User: The target is an archaeal reverse transcriptase domain-containing protein: MIAVDTKSAYDCIEADMRAIVGDMAPAMLRKRLRDVHADVANLTREDLEKIVVLLRDRTFPSILGADGAQAKAVQYLAWIGDGP

The starting nanobody, numbered sequentially along its chain, is: QWQLVESGGGLVQAGGSLRLSCTASGFTFSPDLVGWYRQTAGNEREWVALIAISGYTNYADSVKGRFTISRDNAKNTVYLQMNSLKPEDTAVYYCTAEFFLEDEDDDEYWGQGTPVTVSS

All structures and binding effects here are computed, not measured.

What do the binder mutations serine 54 to asparagine, glutamate 98 to methionine and glutamate 102 to glycine do to affinity?

Advisor: They leave predicted affinity about the same, so the starting design remains the incumbent. Asn54 still rests on target Met24, Met98 touches target Ser62 without the former hydrogen bond, and Gly102 only grazes the target.

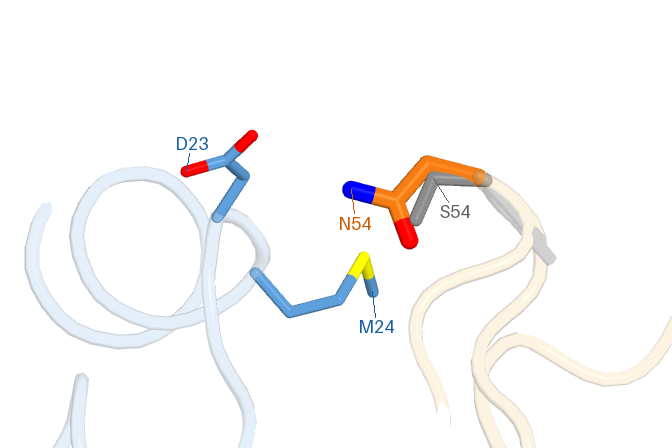
Serine 54 to asparagine near target Asp23 and Met24, overlaid, with the old side chain gray, the new orange and target residues blue. Throughout, dashed lines are the polar contacts of just the one model drawn; the text goes by what most predictions agree on, which may be fewer bonds.

User: Does leucine 101 to aspartate make a better binder?

Advisor: No, a worse one in the prediction, with no reliable pose. Leu101 in CDR3 lies against target Ala27 and Met28, a nonpolar patch that probably suits a charge poorly.

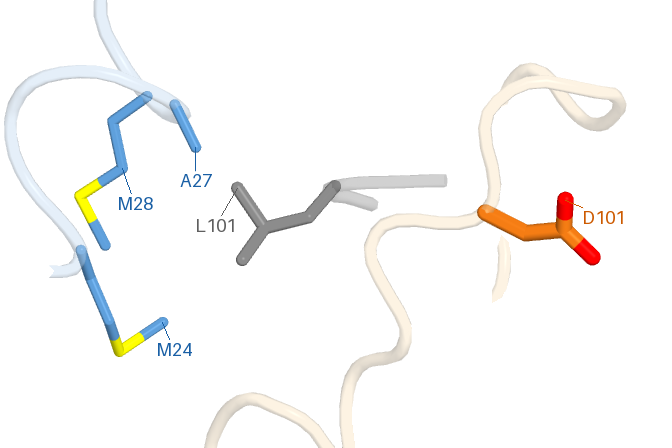
Leucine 101 to aspartate, laid onto the earlier pose by target Met24, Ala27 and Met28.

User: Any penalty from tyrosine 56 to phenylalanine?

Advisor: None; it's a predicted bonus, and it is kept. This CDR2 ring gives up a hydrogen bond to the target's Ile20 backbone, stays against Ile20 and Val21, and adds Ile63. A plain aromatic ring may suit these hydrophobic neighbors.

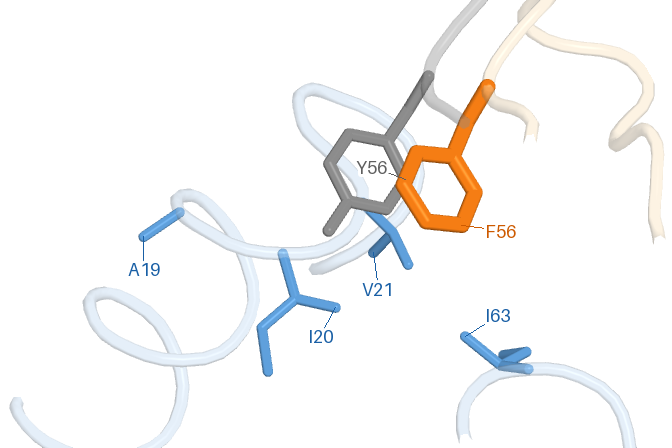
Tyrosine 56 to phenylalanine among target Ile20, Val21 and Ile63.

User: Would asparagine 58 to arginine, glutamate 98 to histidine and leucine 101 to tryptophan leave binding unaffected?

Advisor: No, predicted binding drops sharply, and the pose is uncertain. The original residues hydrogen-bond to target Ile63, Ser62 and Arg34 respectively, but no single mutation can be blamed.

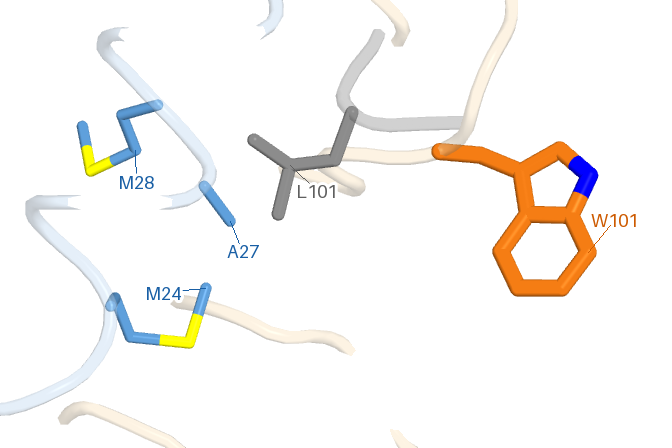
Leucine 101 to tryptophan near target Met24, Ala27 and Met28.

User: Is binding better with asparagine 58 to phenylalanine and glutamate 104 to tyrosine?

Advisor: No, it is predicted to be far worse, without a dependable pose. Phenylalanine cannot reproduce Asn58's hydrogen bond to the target's Ile63 backbone. Glu104 bonds to target Lys31 through its own backbone, though losing its charge could also matter.

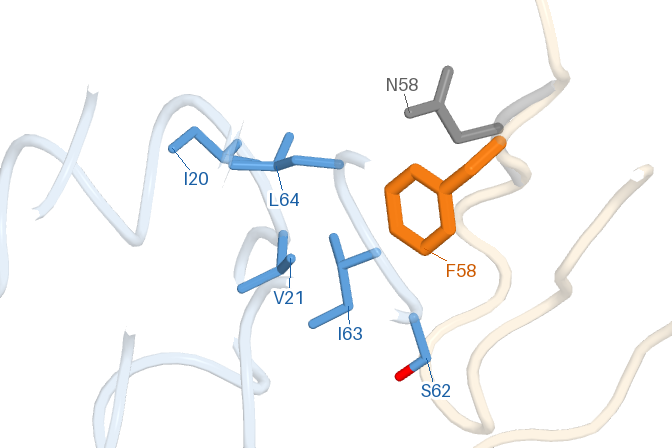
Asparagine 58 to phenylalanine, laid onto the earlier pose by target Ile20 and Ile63.

User: Rate serine 54 to asparagine alone as positive, negative or null.

Advisor: Positive, as modelled, making a new incumbent. Ser54 simply touches target Met24; Asn54 also hydrogen-bonds to the target's Val21 backbone and Asp23. Its longer amide apparently reaches both partners.

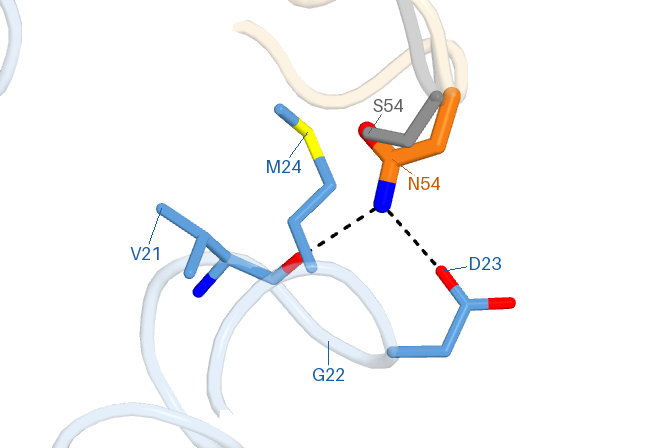
Serine 54 to asparagine beside target Val21, Asp23 and Met24.

User: What do leucine 50 to serine, threonine 57 to lysine and aspartate 107 to glutamate do to affinity?

Advisor: They raise predicted affinity, and all three carry forward. Leu50's packing against target Ser62 and Ile63 gives way to a hydrogen bond from Ser50 to the Ser62 backbone, and binder Tyr37 also bonds to Ser62. Positions 57 and 107 make no lasting contact, so Ser50 is a plausible but unproven cause.

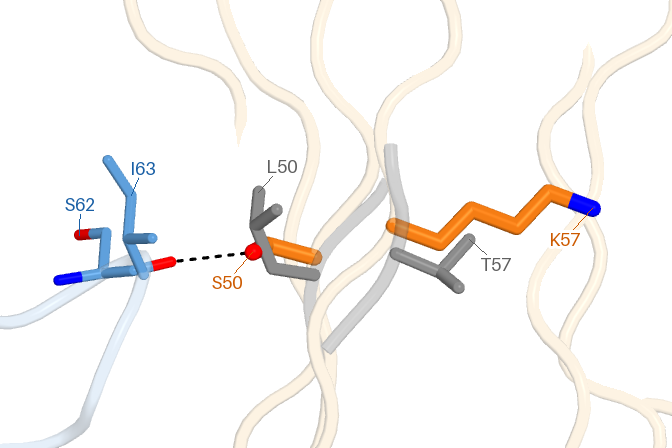
Leucine 50 to serine and threonine 57 to lysine, with target Ser62 and Ile63.

User: Does asparagine 54 to lysine improve the binder?

Advisor: No, it is computed to be worse. Lysine still meets target Met24 but lacks the hydrogen bonds to Val21 and Asp23, and Asp23's opposite charge apparently doesn't compensate.

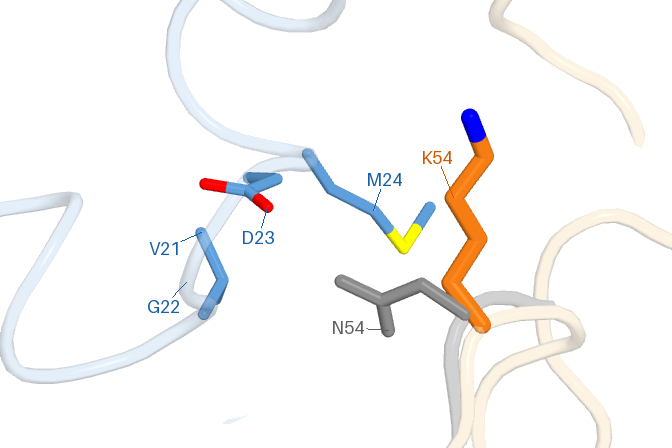
Asparagine 54 to lysine beside target Val21, Asp23 and Met24.

User: Any penalty from reverting asparagine 54 to serine and phenylalanine 56 to tyrosine?

Advisor: Yes, a predicted penalty. Ser54 keeps the bond to the target's Val21 backbone but misses Asp23, while Tyr56 retains the ring's packing and adds target Ala19. The missing bond may contribute.

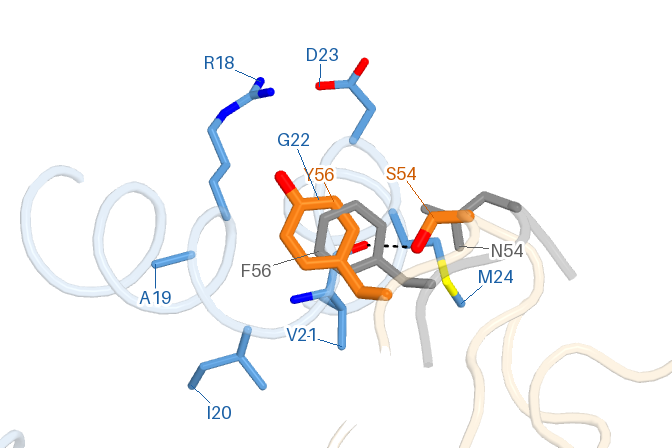
Asparagine 54 to serine and phenylalanine 56 to tyrosine along target Arg18 through Met24.

User: Is it true that aspartate 106 to tyrosine leaves binding unaffected?

Advisor: No, modelled binding falls steeply, with no trustworthy pose. Asp106 in CDR3 forms salt bridges with target Lys31 and Arg32, which a neutral ring cannot replace.

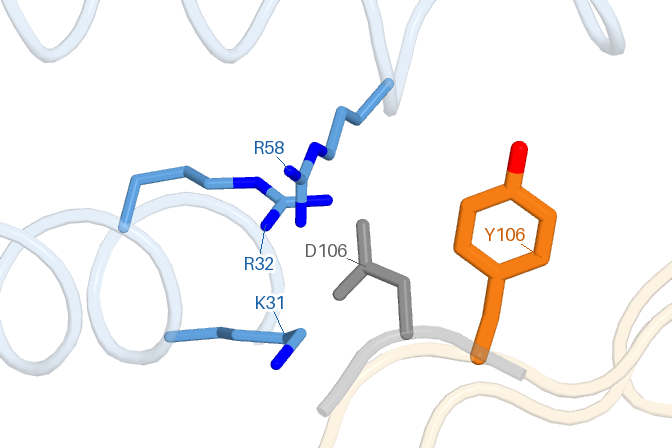
Aspartate 106 to tyrosine near target Lys31, Arg32 and Arg58.

User: Is binding better with leucine 33 to serine, alanine 52 to methionine and aspartate 106 to tryptophan?

Advisor: No, much worse by prediction. Ser33 in CDR1 loses most of leucine's contact with target Ser62 and Ile63, and Trp106 forfeits the salt bridges. Those losses seem to outweigh Met52's added reach to target Val21 and Ile63.

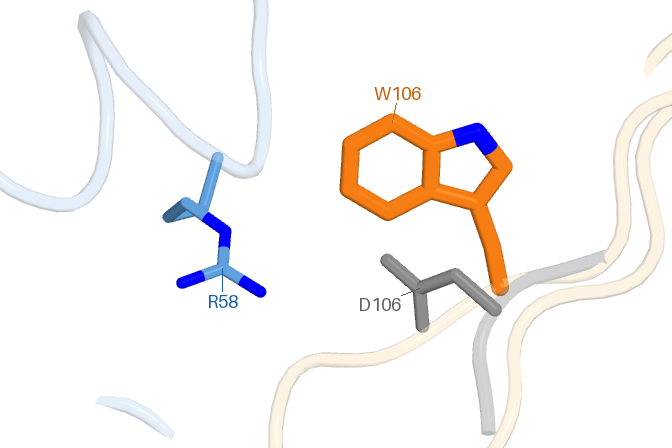
Aspartate 106 to tryptophan by target Arg58, with the old binder overlaid on the new pose.

User: Rate leucine 33 to threonine with serine 50 to leucine.

Advisor: Strongly negative for predicted affinity. Thr33 only brushes target Ser62, and Leu50 trades the bond to that residue's backbone for packing. Binder Tyr37 also loses its bond there, suggesting a looser hold on this loop.

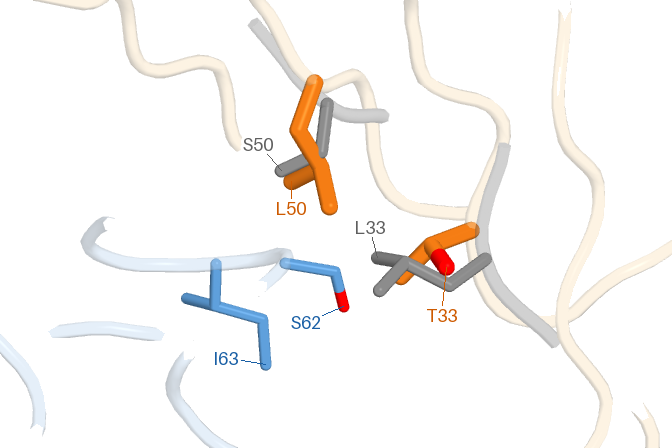
Leucine 33 to threonine and serine 50 to leucine at target Ser62 and Ile63.

User: What does leucine 101 to tryptophan do alone?

Advisor: It reduces expected affinity. Leucine's packing against target Met24, Ala27 and Met28 disappears, and the backbone hydrogen bond moves from target Arg34 to Lys31. Tryptophan is probably too bulky for this patch.

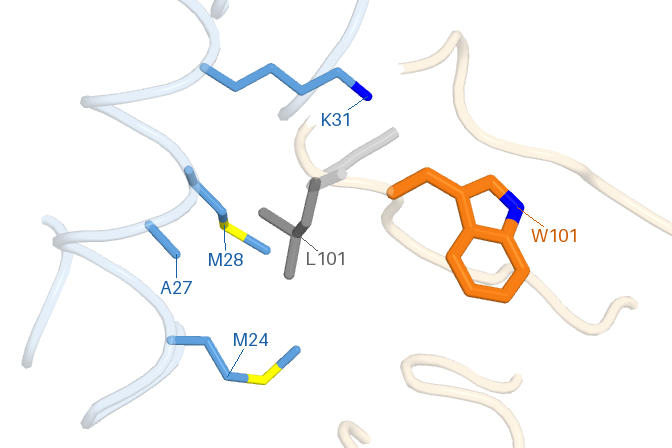
Leucine 101 to tryptophan with target Met24, Ala27, Met28 and Lys31.

User: Does asparagine 54 to valine make a better binder?

Advisor: No, a far worse one, as computed. Valine keeps contact with target Met24, but its nonpolar side chain cannot hydrogen-bond to Val21 or Asp23, which likely explains part of the loss.

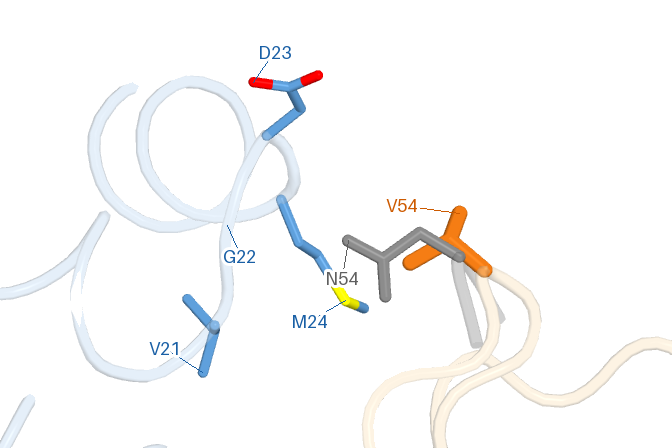
Asparagine 54 to valine beside target Val21, Asp23 and Met24.

User: Any penalty from alanine 52 to tyrosine?

Advisor: Yes, predicted binding weakens. Ala52 sits against target Met24, whereas tyrosine reaches Met28, Ser62, Ile63 and the Thr59 backbone. The pose shifts and binder Leu33 loses its packing, suggesting the ring doesn't fit the original arrangement.

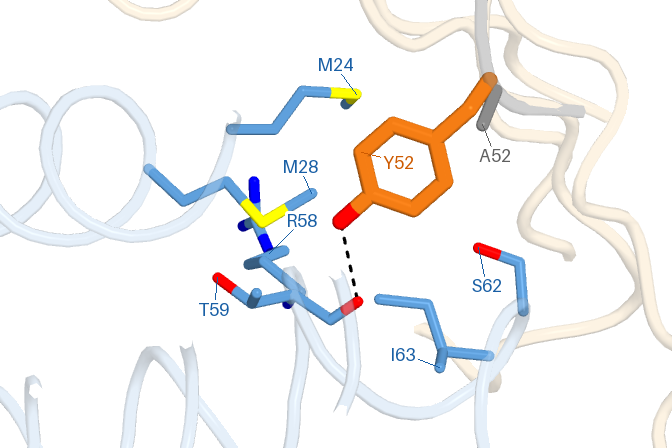
Alanine 52 to tyrosine among target Met24, Met28, Thr59 and Ile63, with the old binder overlaid.

User: Would leucine 33 to phenylalanine, asparagine 54 to leucine and asparagine 58 to arginine leave binding unchanged?

Advisor: No, predicted binding drops heavily. The two asparagines being replaced hydrogen-bond to target Ile20, Val21 and Asp23, but without a credible new pose the cause stays unresolved.

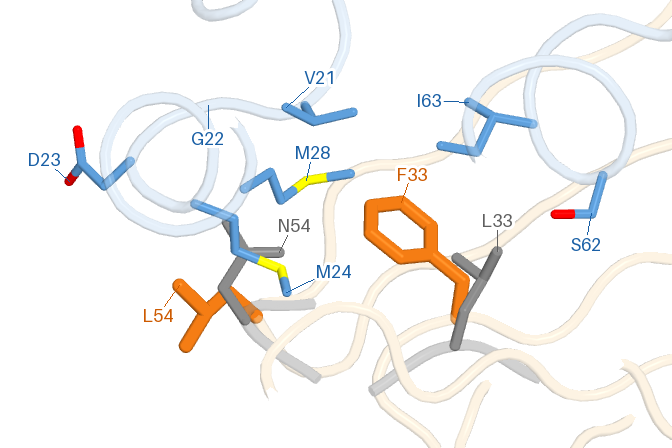
Leucine 33 to phenylalanine and asparagine 54 to leucine, with target Asp23, Met24, Ser62 and Ile63.

User: Is binding better with serine 50 to threonine and aspartate 103 to asparagine?

Advisor: Yes, better in the prediction, and this becomes the incumbent. Thr50 preserves the bond to the target's Ser62 backbone, while position 103 still just skims target Lys31 and Arg34. Some contacts vanish, including binder Tyr37's bond to Ser62, so the contacts don't explain the gain.

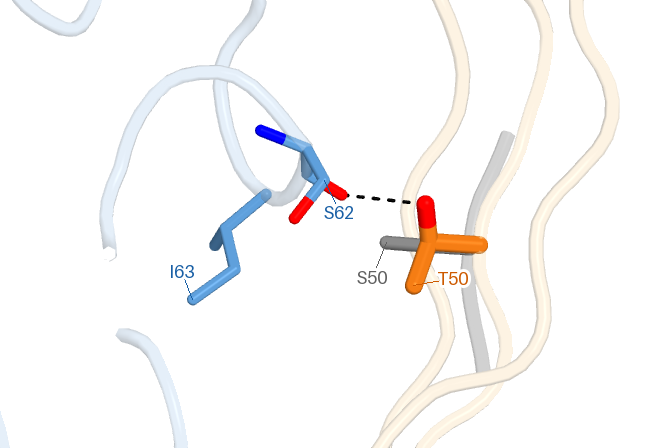
Serine 50 to threonine beside target Ser62 and Ile63.

User: Rate phenylalanine 56 to tyrosine on this incumbent.

Advisor: Most likely null for predicted affinity, so Phe56 stays. Both rings lie on target Ile20 and Val21, with tyrosine touching Gly22 instead of Ile63. Phenylalanine's earlier advantage seems to depend on the surrounding sequence.

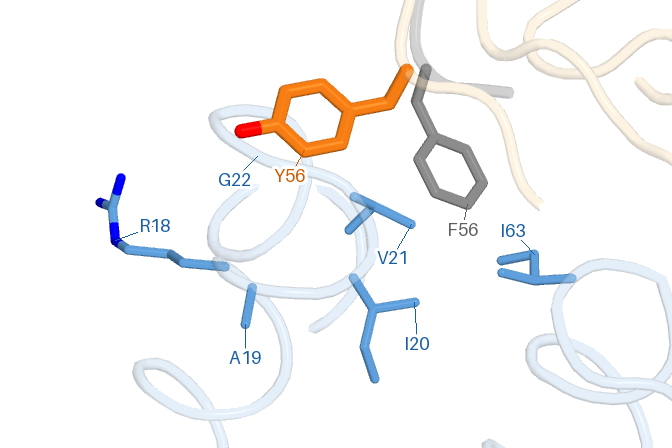
Phenylalanine 56 to tyrosine near target Ile20, Val21, Gly22 and Ile63.

User: Which design is best overall?

Advisor: The incumbent, carrying Thr50, Asn54, Phe56, Lys57, Asn103 and Glu107, has a confidently modelled interface and is predicted to bind far better than the start: QWQLVESGGGLVQAGGSLRLSCTASGFTFSPDLVGWYRQTAGNEREWVATIAINGFKNYADSVKGRFTISRDNAKNTVYLQMNSLKPEDTAVYYCTAEFFLENEDDEEYWGQGTPVTVSS

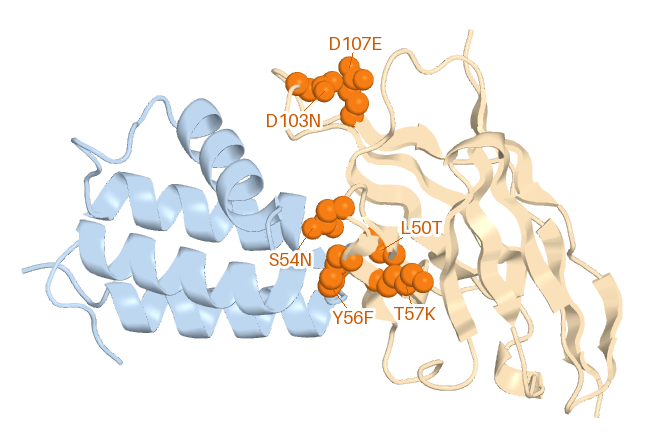
The final complex, with the target pale blue, the binder pale orange and changed side chains as orange spheres.

User: What does this target want from a binder?

Advisor: In CDR2, the predictions favor asparagine at 54, bonding to target Val21 and Asp23, and an aromatic ring at 56 over target Ile20 and Val21. They also prefer a small residue at 52 against target Met24. In CDR3, they favor leucine at 101 on target Ala27 and Met28, and aspartate at 106 facing target Lys31, Arg32 and Arg58.

Around target Ser62 and Ile63, they lean toward binder Leu33, Asn58 and a small hydroxyl side chain at 50, though that evidence comes only from combined mutations.

They argue against large rings at binder positions 52, 101 and 106, aspartate at 101, and lysine or valine at 54.